Antibody Fv variants against a bacterial winged helix-turn-helix transcriptional regulator

The target is a winged helix-turn-helix transcriptional regulator from bacteria.

Target sequence: MLDDDPVFKALADPVRRLLLDLLFAQDGRSLGELDAAVNEHTEMTRFGVSKHLRQLENAGLVLTRKRGRTKHHYLNPVPIQQIHQRWIGKYTERAGIASVLLGMKEHLEQSPDEPKRPGHEPKDES

Starting Fv, with VH and VL each numbered sequentially: VH: EVQLVQSGAEVKKPGESLKISCKGSGYNFNFARIGWVRQMPGKGLEWMGLIDLFLNEIEYSPSFQGQVTISADKSITTAYLQWSSLKASDTAMYYCARIQFITTETSISWGQGTLVTVSS VL: DIVMTQTPLSSPVTLGQPASISCRSSQSLLADEGSNDLSWLQQRPGQPPRLLIYEASNRASGVPDRFSGSGAGTDFTLKISRVEAEDVGVYYCMQIADYPYTFGGGTKVEIK

All structures are computed models of the complex, and the binding outcomes drawn from them are predictions rather than measurements.

Round 1. VH F101K replaces a CDR-H3 phenylalanine that rests against target T64 and K66. The variant underperforms the starting design by a wide margin in silico and is dropped. It yields no reliable model of the complex, but a likely cause is the exchange of a packing ring for a positive charge beside target K66.

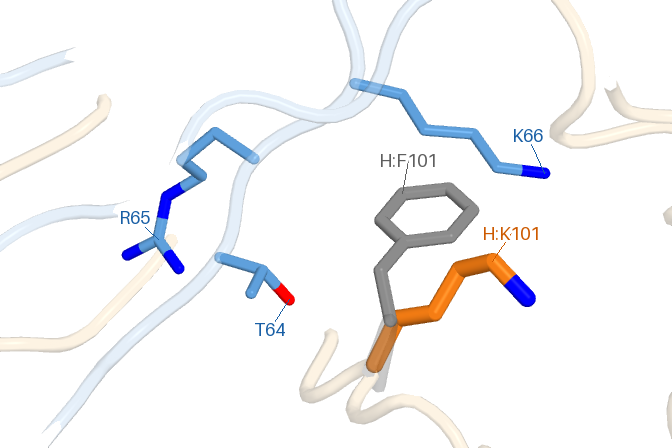
VH F101K with target T64, R65 and K66; close-ups show the old side chain in gray, the new one in orange and target residues in blue. Throughout, dashed lines are the polar contacts of just the one model drawn; the text follows the consensus of the predictions, so the two can differ.

Round 2. VL A97Y enlarges a CDR-L3 alanine that touches target R69. Predicted binding is essentially unchanged, and the starting design remains the current lead. The tyrosine contacts target G68 and R69 and hydrogen-bonds with their backbone. VL S28 and L30, however, lose their backbone hydrogen bonds to target R69, which may cancel the gain.

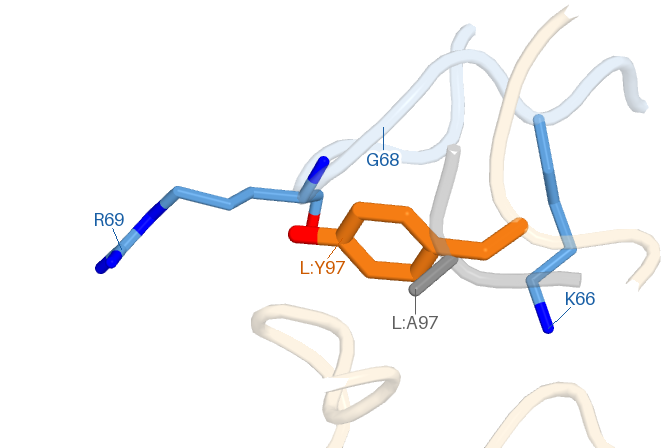
VL A97Y with target K66, G68 and R69.

Round 3. VH E57D + VL D32P alters two acidic residues. VH E57 forms a salt bridge with target R67, while VL D32 hydrogen-bonds to target T70 and the R69 backbone. The pair performs on a par with the current lead in silico and is not kept. Those polar contacts disappear, although the proline still lies against target R69, so they appear dispensable here.

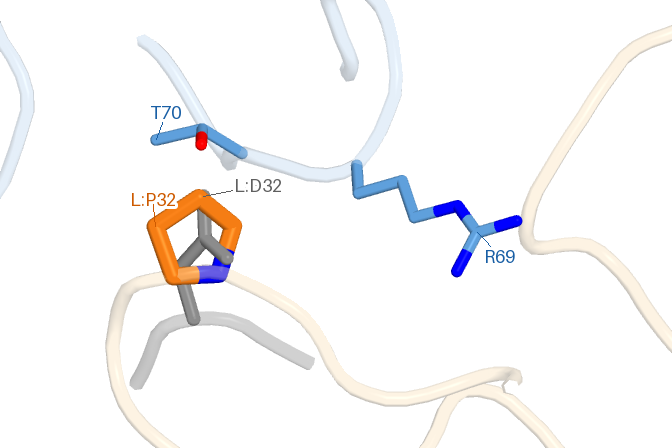
VL D32P beside target R69 and T70.

Round 4. VL L29V + VL D37R changes a CDR-L1 leucine that only grazes target R69 and an aspartate that pairs with target K66. The combination is predicted to weaken binding severely and is discarded. The Fv cannot be placed with confidence, so its contacts are unknown. Repulsion between the new arginine and target K66 is plausible, but neither mutation is tested alone.

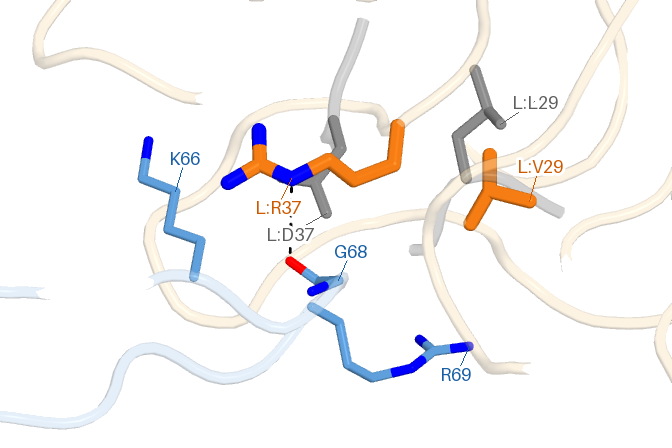
VL L29V + VL D37R with target K66, G68 and R69.

Round 5. VH R33I + VL I96T replaces a CDR-H1 arginine lying against the like-charged target R65, and a CDR-L3 isoleucine that contacts target K66. This variant outperforms the starting design in silico and becomes the current lead. VH I33 still touches target R65, and VL T96 keeps the backbone hydrogen bond to target K66 while giving up the packing. Relief of charge repulsion is a reasonable explanation, though the two contributions cannot be separated.

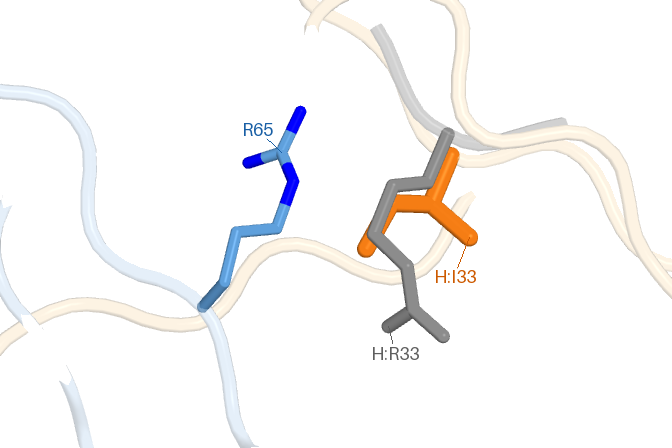
VH R33I next to target R65.

Round 6. VL D98E lengthens a CDR-L3 aspartate that, in the current lead, only brushes target G68. The mutation has little effect on predicted binding and is set aside. The glutamate reaches target R69 and forms a salt bridge, whose benefit may be offset by the cost of desolvating and ordering two flexible side chains.

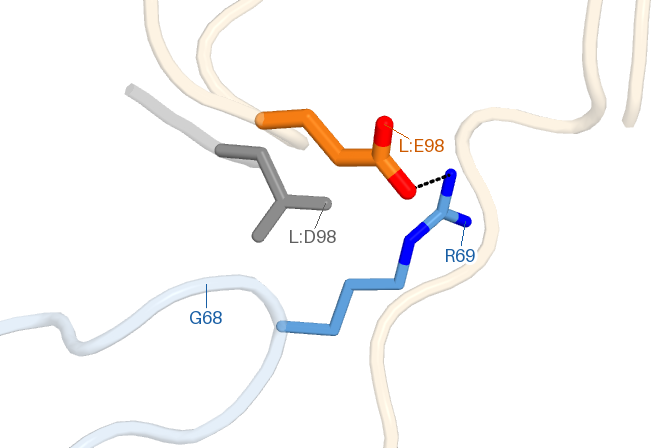
VL D98E with target G68 and R69.

Round 7. VH F54L + VL D32Y replaces a CDR-H2 ring seated on target L63 and Y74, together with the aspartate bonded to target R69 and T70. The variant underperforms the current lead in silico and is rejected. The leucine touches target L63 and R65 but misses Y74, and the tyrosine keeps the backbone bond to target R69 but loses the hydrogen bond to T70. Reduced aromatic packing may be responsible, although either mutation could contribute.

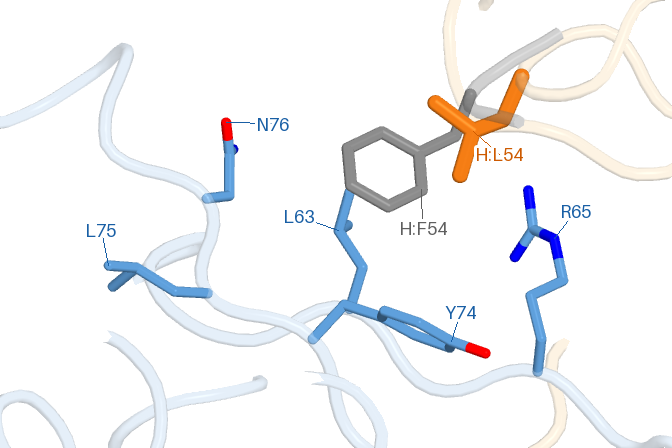
VH F54L among target L63, R65, Y74, L75 and N76.

Round 8. VH I102T alters a CDR-H3 residue whose steady contact in the current lead is a backbone hydrogen bond to target K71. The mutation is predicted to strengthen binding and is carried forward. The threonine retains that bond and also meets target R54, while some contacts elsewhere lapse. A small polar side chain probably suits these charged surroundings better than an isoleucine with little to pack against.

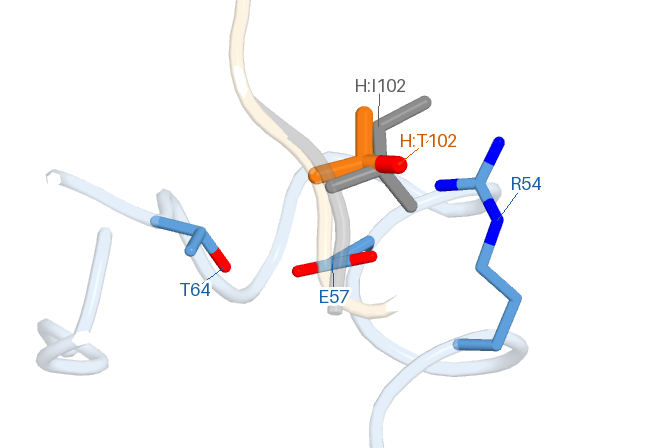
VH I102T with target R54, E57 and T64.

Round 9. VH T103L replaces the adjacent threonine, which hydrogen-bonds to target E57 and sits against target E57 and H73. In silico, the variant outperforms the current lead and takes its place. The leucine lies across target L53, R54 and E57 on a helix and H73 on a strand, and its backbone bonds to target E57 and K71 persist. Broader nonpolar packing apparently outweighs the lost side-chain hydrogen bond.

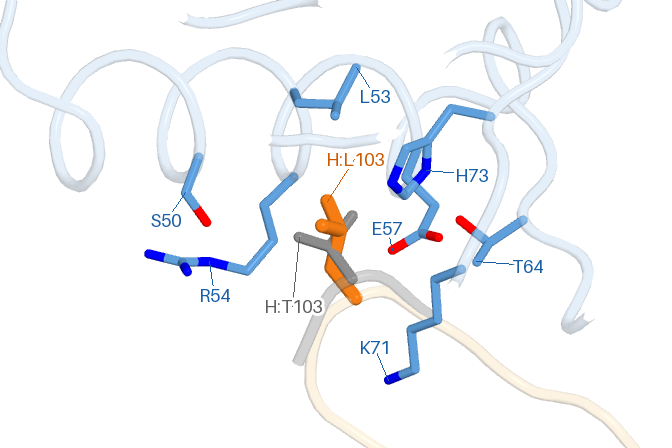
VH T103L among target S50, L53, R54, E57, T64, K71 and H73.

Round 10. VL E33D shortens a CDR-L1 glutamate in marginal contact with target R69 and K71. Predicted binding stays level, and the current lead is retained. The aspartate forms a salt bridge with target K71, which may add little because VL E55 already pairs with that lysine.

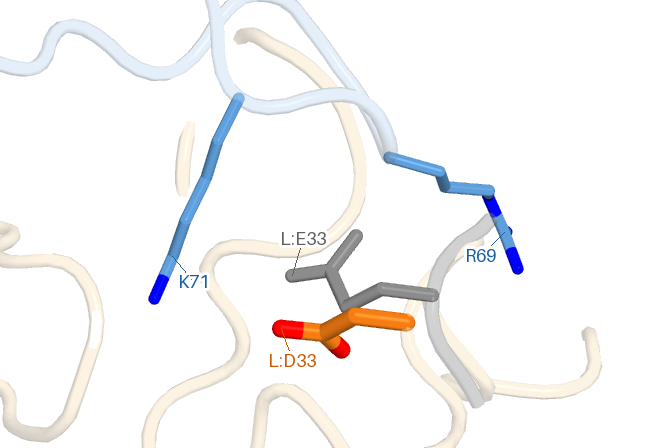
VL E33D near target R69 and K71.

Round 11. VH L55W puts a bulky ring in place of a CDR-H2 leucine that rests on target Y74. It is predicted to weaken binding and is not adopted. The tryptophan spans target R65, R67 and Y74, but VH F54 loses its packing with target L63, VH F31 with target N76, and VH D52 with target R65. The larger side chain seems to gain its contacts by unseating its neighbors.

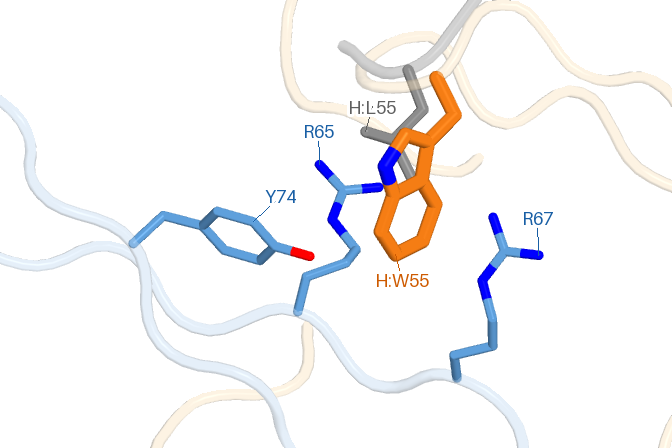
VH L55W with target R65, R67 and Y74, the old binder superimposed on the new pose.

Round 12. VH L103D + VL A97S changes the leucine lying across target L53, R54, E57 and H73, and the alanine touching target R69. The pair underperforms in silico, so the current lead stands. The aspartate hydrogen-bonds to target H73 but forfeits the packing and brings a negative charge close to target E57, while the serine makes only glancing contacts. A penalty at VH 103 would agree with round 9, though the serine's share is unknown.

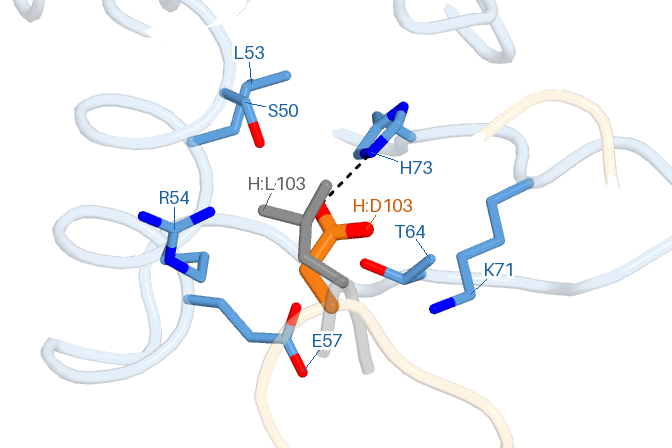
VH L103D among target S50, L53, R54, E57, T64, K71 and H73.

Round 13. VH F101Y adds a hydroxyl to the ring that leans on target K66. The variant roughly matches the current lead in silico and is not taken forward. The tyrosine contacts target T64 and K66, and VH L103 trades packing with target L53 and E57 for S50. Together with round 1, this suggests that the aromatic ring is what matters at VH 101.

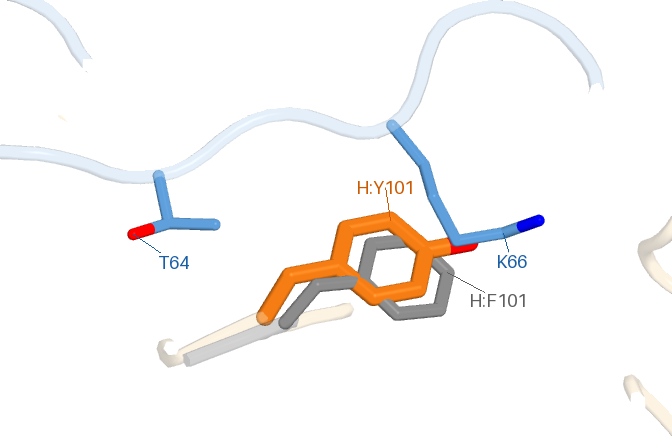
VH F101Y beside target T64 and K66.

Round 14. VH I33S + VL E33D shrinks the isoleucine against target R65 and the glutamate loosely adjoining target R69 and K71. No appreciable change in binding is predicted, and neither mutation is kept. The serine scarcely reaches target R65, and the aspartate this time only skims target K71. Avoiding a positive charge at VH 33 may therefore matter more than packing there.

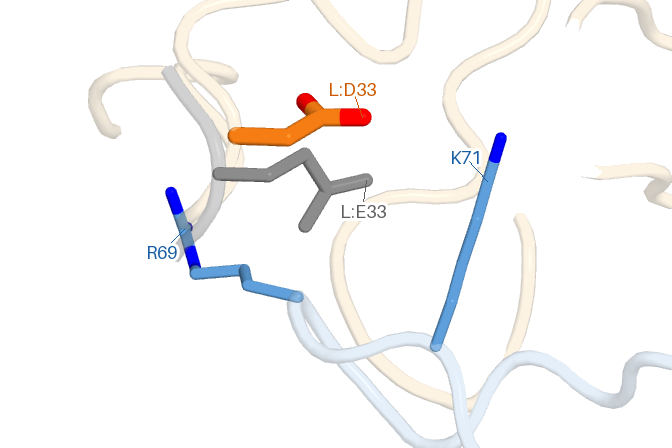
VL E33D with target R69 and K71.

Round 15. VH E57K reverses the charge of the CDR-H2 glutamate paired with target R67. The computed outcome is about the same, leaving the current lead in place. The lysine has no lasting contact with the target and can presumably turn toward solvent. As in round 3, this salt bridge appears to contribute little.

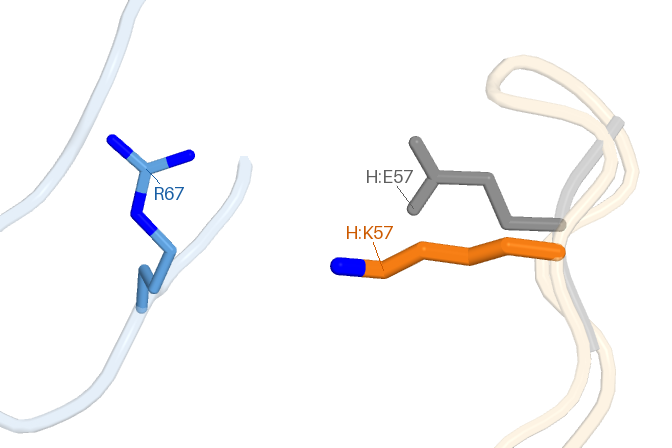
VH E57K near target R67.

Round 16. VH I33S + VL D98E changes the isoleucine touching target R65 and an aspartate that now has no stable target contact. The combination is neutral in silico and is not retained. The glutamate again forms a salt bridge with target R69, while the serine largely loses touch with target R65. Both effects may be small, or they may offset each other.

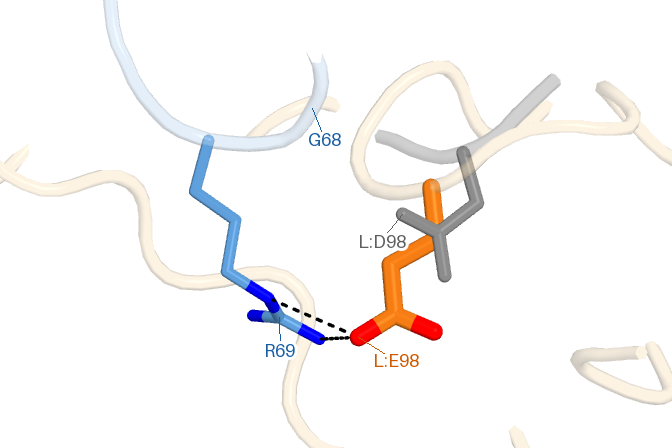
VL D98E beside target G68 and R69.

Round 17. VH F31Y + VL D98E pairs the same light-chain mutation with a change to the CDR-H1 ring that covers target L63, N76 and V78. The variant outperforms the current lead in silico, and both mutations are kept. The tyrosine leaves target V78, stays against L63 and N76 and adds a hydrogen bond to N76, while the glutamate pairs with target R69. The hydrogen bond may help, since VL D98E brings no gain in rounds 6 and 16, but VH F31Y is never tested alone and the gain belongs to the pair.

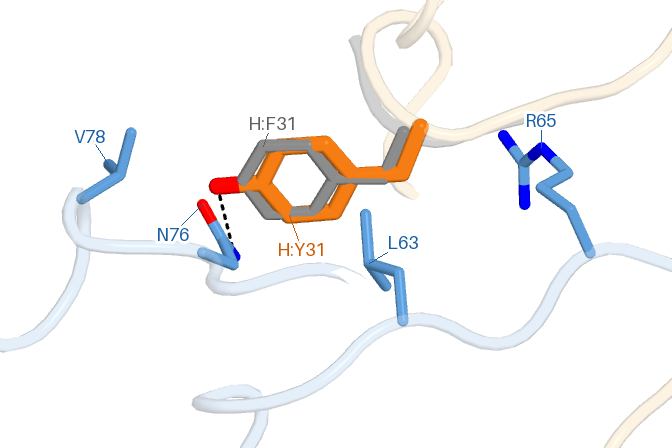
VH F31Y with target L63, R65, N76 and V78.

The best design overall comes from round 17 and carries VH F31Y + R33I + I102T + T103L and VL I96T + D98E. It outperforms the starting design by a large margin in silico, and its interface is modeled with confidence.

Final Fv sequence: VH: EVQLVQSGAEVKKPGESLKISCKGSGYNFNYAIIGWVRQMPGKGLEWMGLIDLFLNEIEYSPSFQGQVTISADKSITTAYLQWSSLKASDTAMYYCARIQFTLTETSISWGQGTLVTVSS VL: DIVMTQTPLSSPVTLGQPASISCRSSQSLLADEGSNDLSWLQQRPGQPPRLLIYEASNRASGVPDRFSGSGAGTDFTLKISRVEAEDVGVYYCMQTAEYPYTFGGGTKVEIK

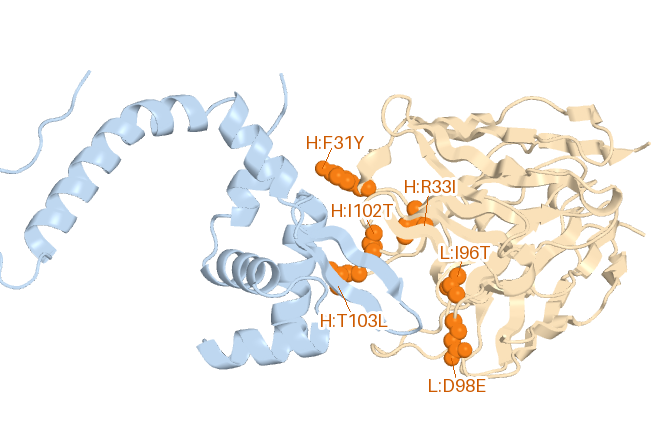
The whole final complex, with the target in pale blue, the binder in pale orange and side chains that differ from the start as orange spheres.

The predictions favor a binder that meets the target's basic stretch from R65 to K71 with acidic or neutral side chains. In the final model, VH D52 pairs with target R65, VL D37 with target K66, VL E98 with target R69 and VL E55 with target K71, and VH 33 is uncharged. Not every salt bridge counts: the one from VH E57 to target R67 is dispensable, and adding one through VL 33 or VL 98 alone brings no predicted gain.

Around these charges, the models favor well-fitted packing. VH 101 takes phenylalanine or tyrosine against target K66, VH 102 does better with threonine than isoleucine, and VH 103 prefers leucine between the target helix and H73. The best design covers target L63, Y74 and N76 with tyrosine at VH 31, phenylalanine at VH 54 and leucine at VH 55.

The predictions argue most strongly against positive charge facing target K66, at VH 101 and probably at VL 37. They also disfavor tryptophan at VH 55 and, on the evidence of paired mutations only, an acid at VH 103 or loss of the ring at VH 54.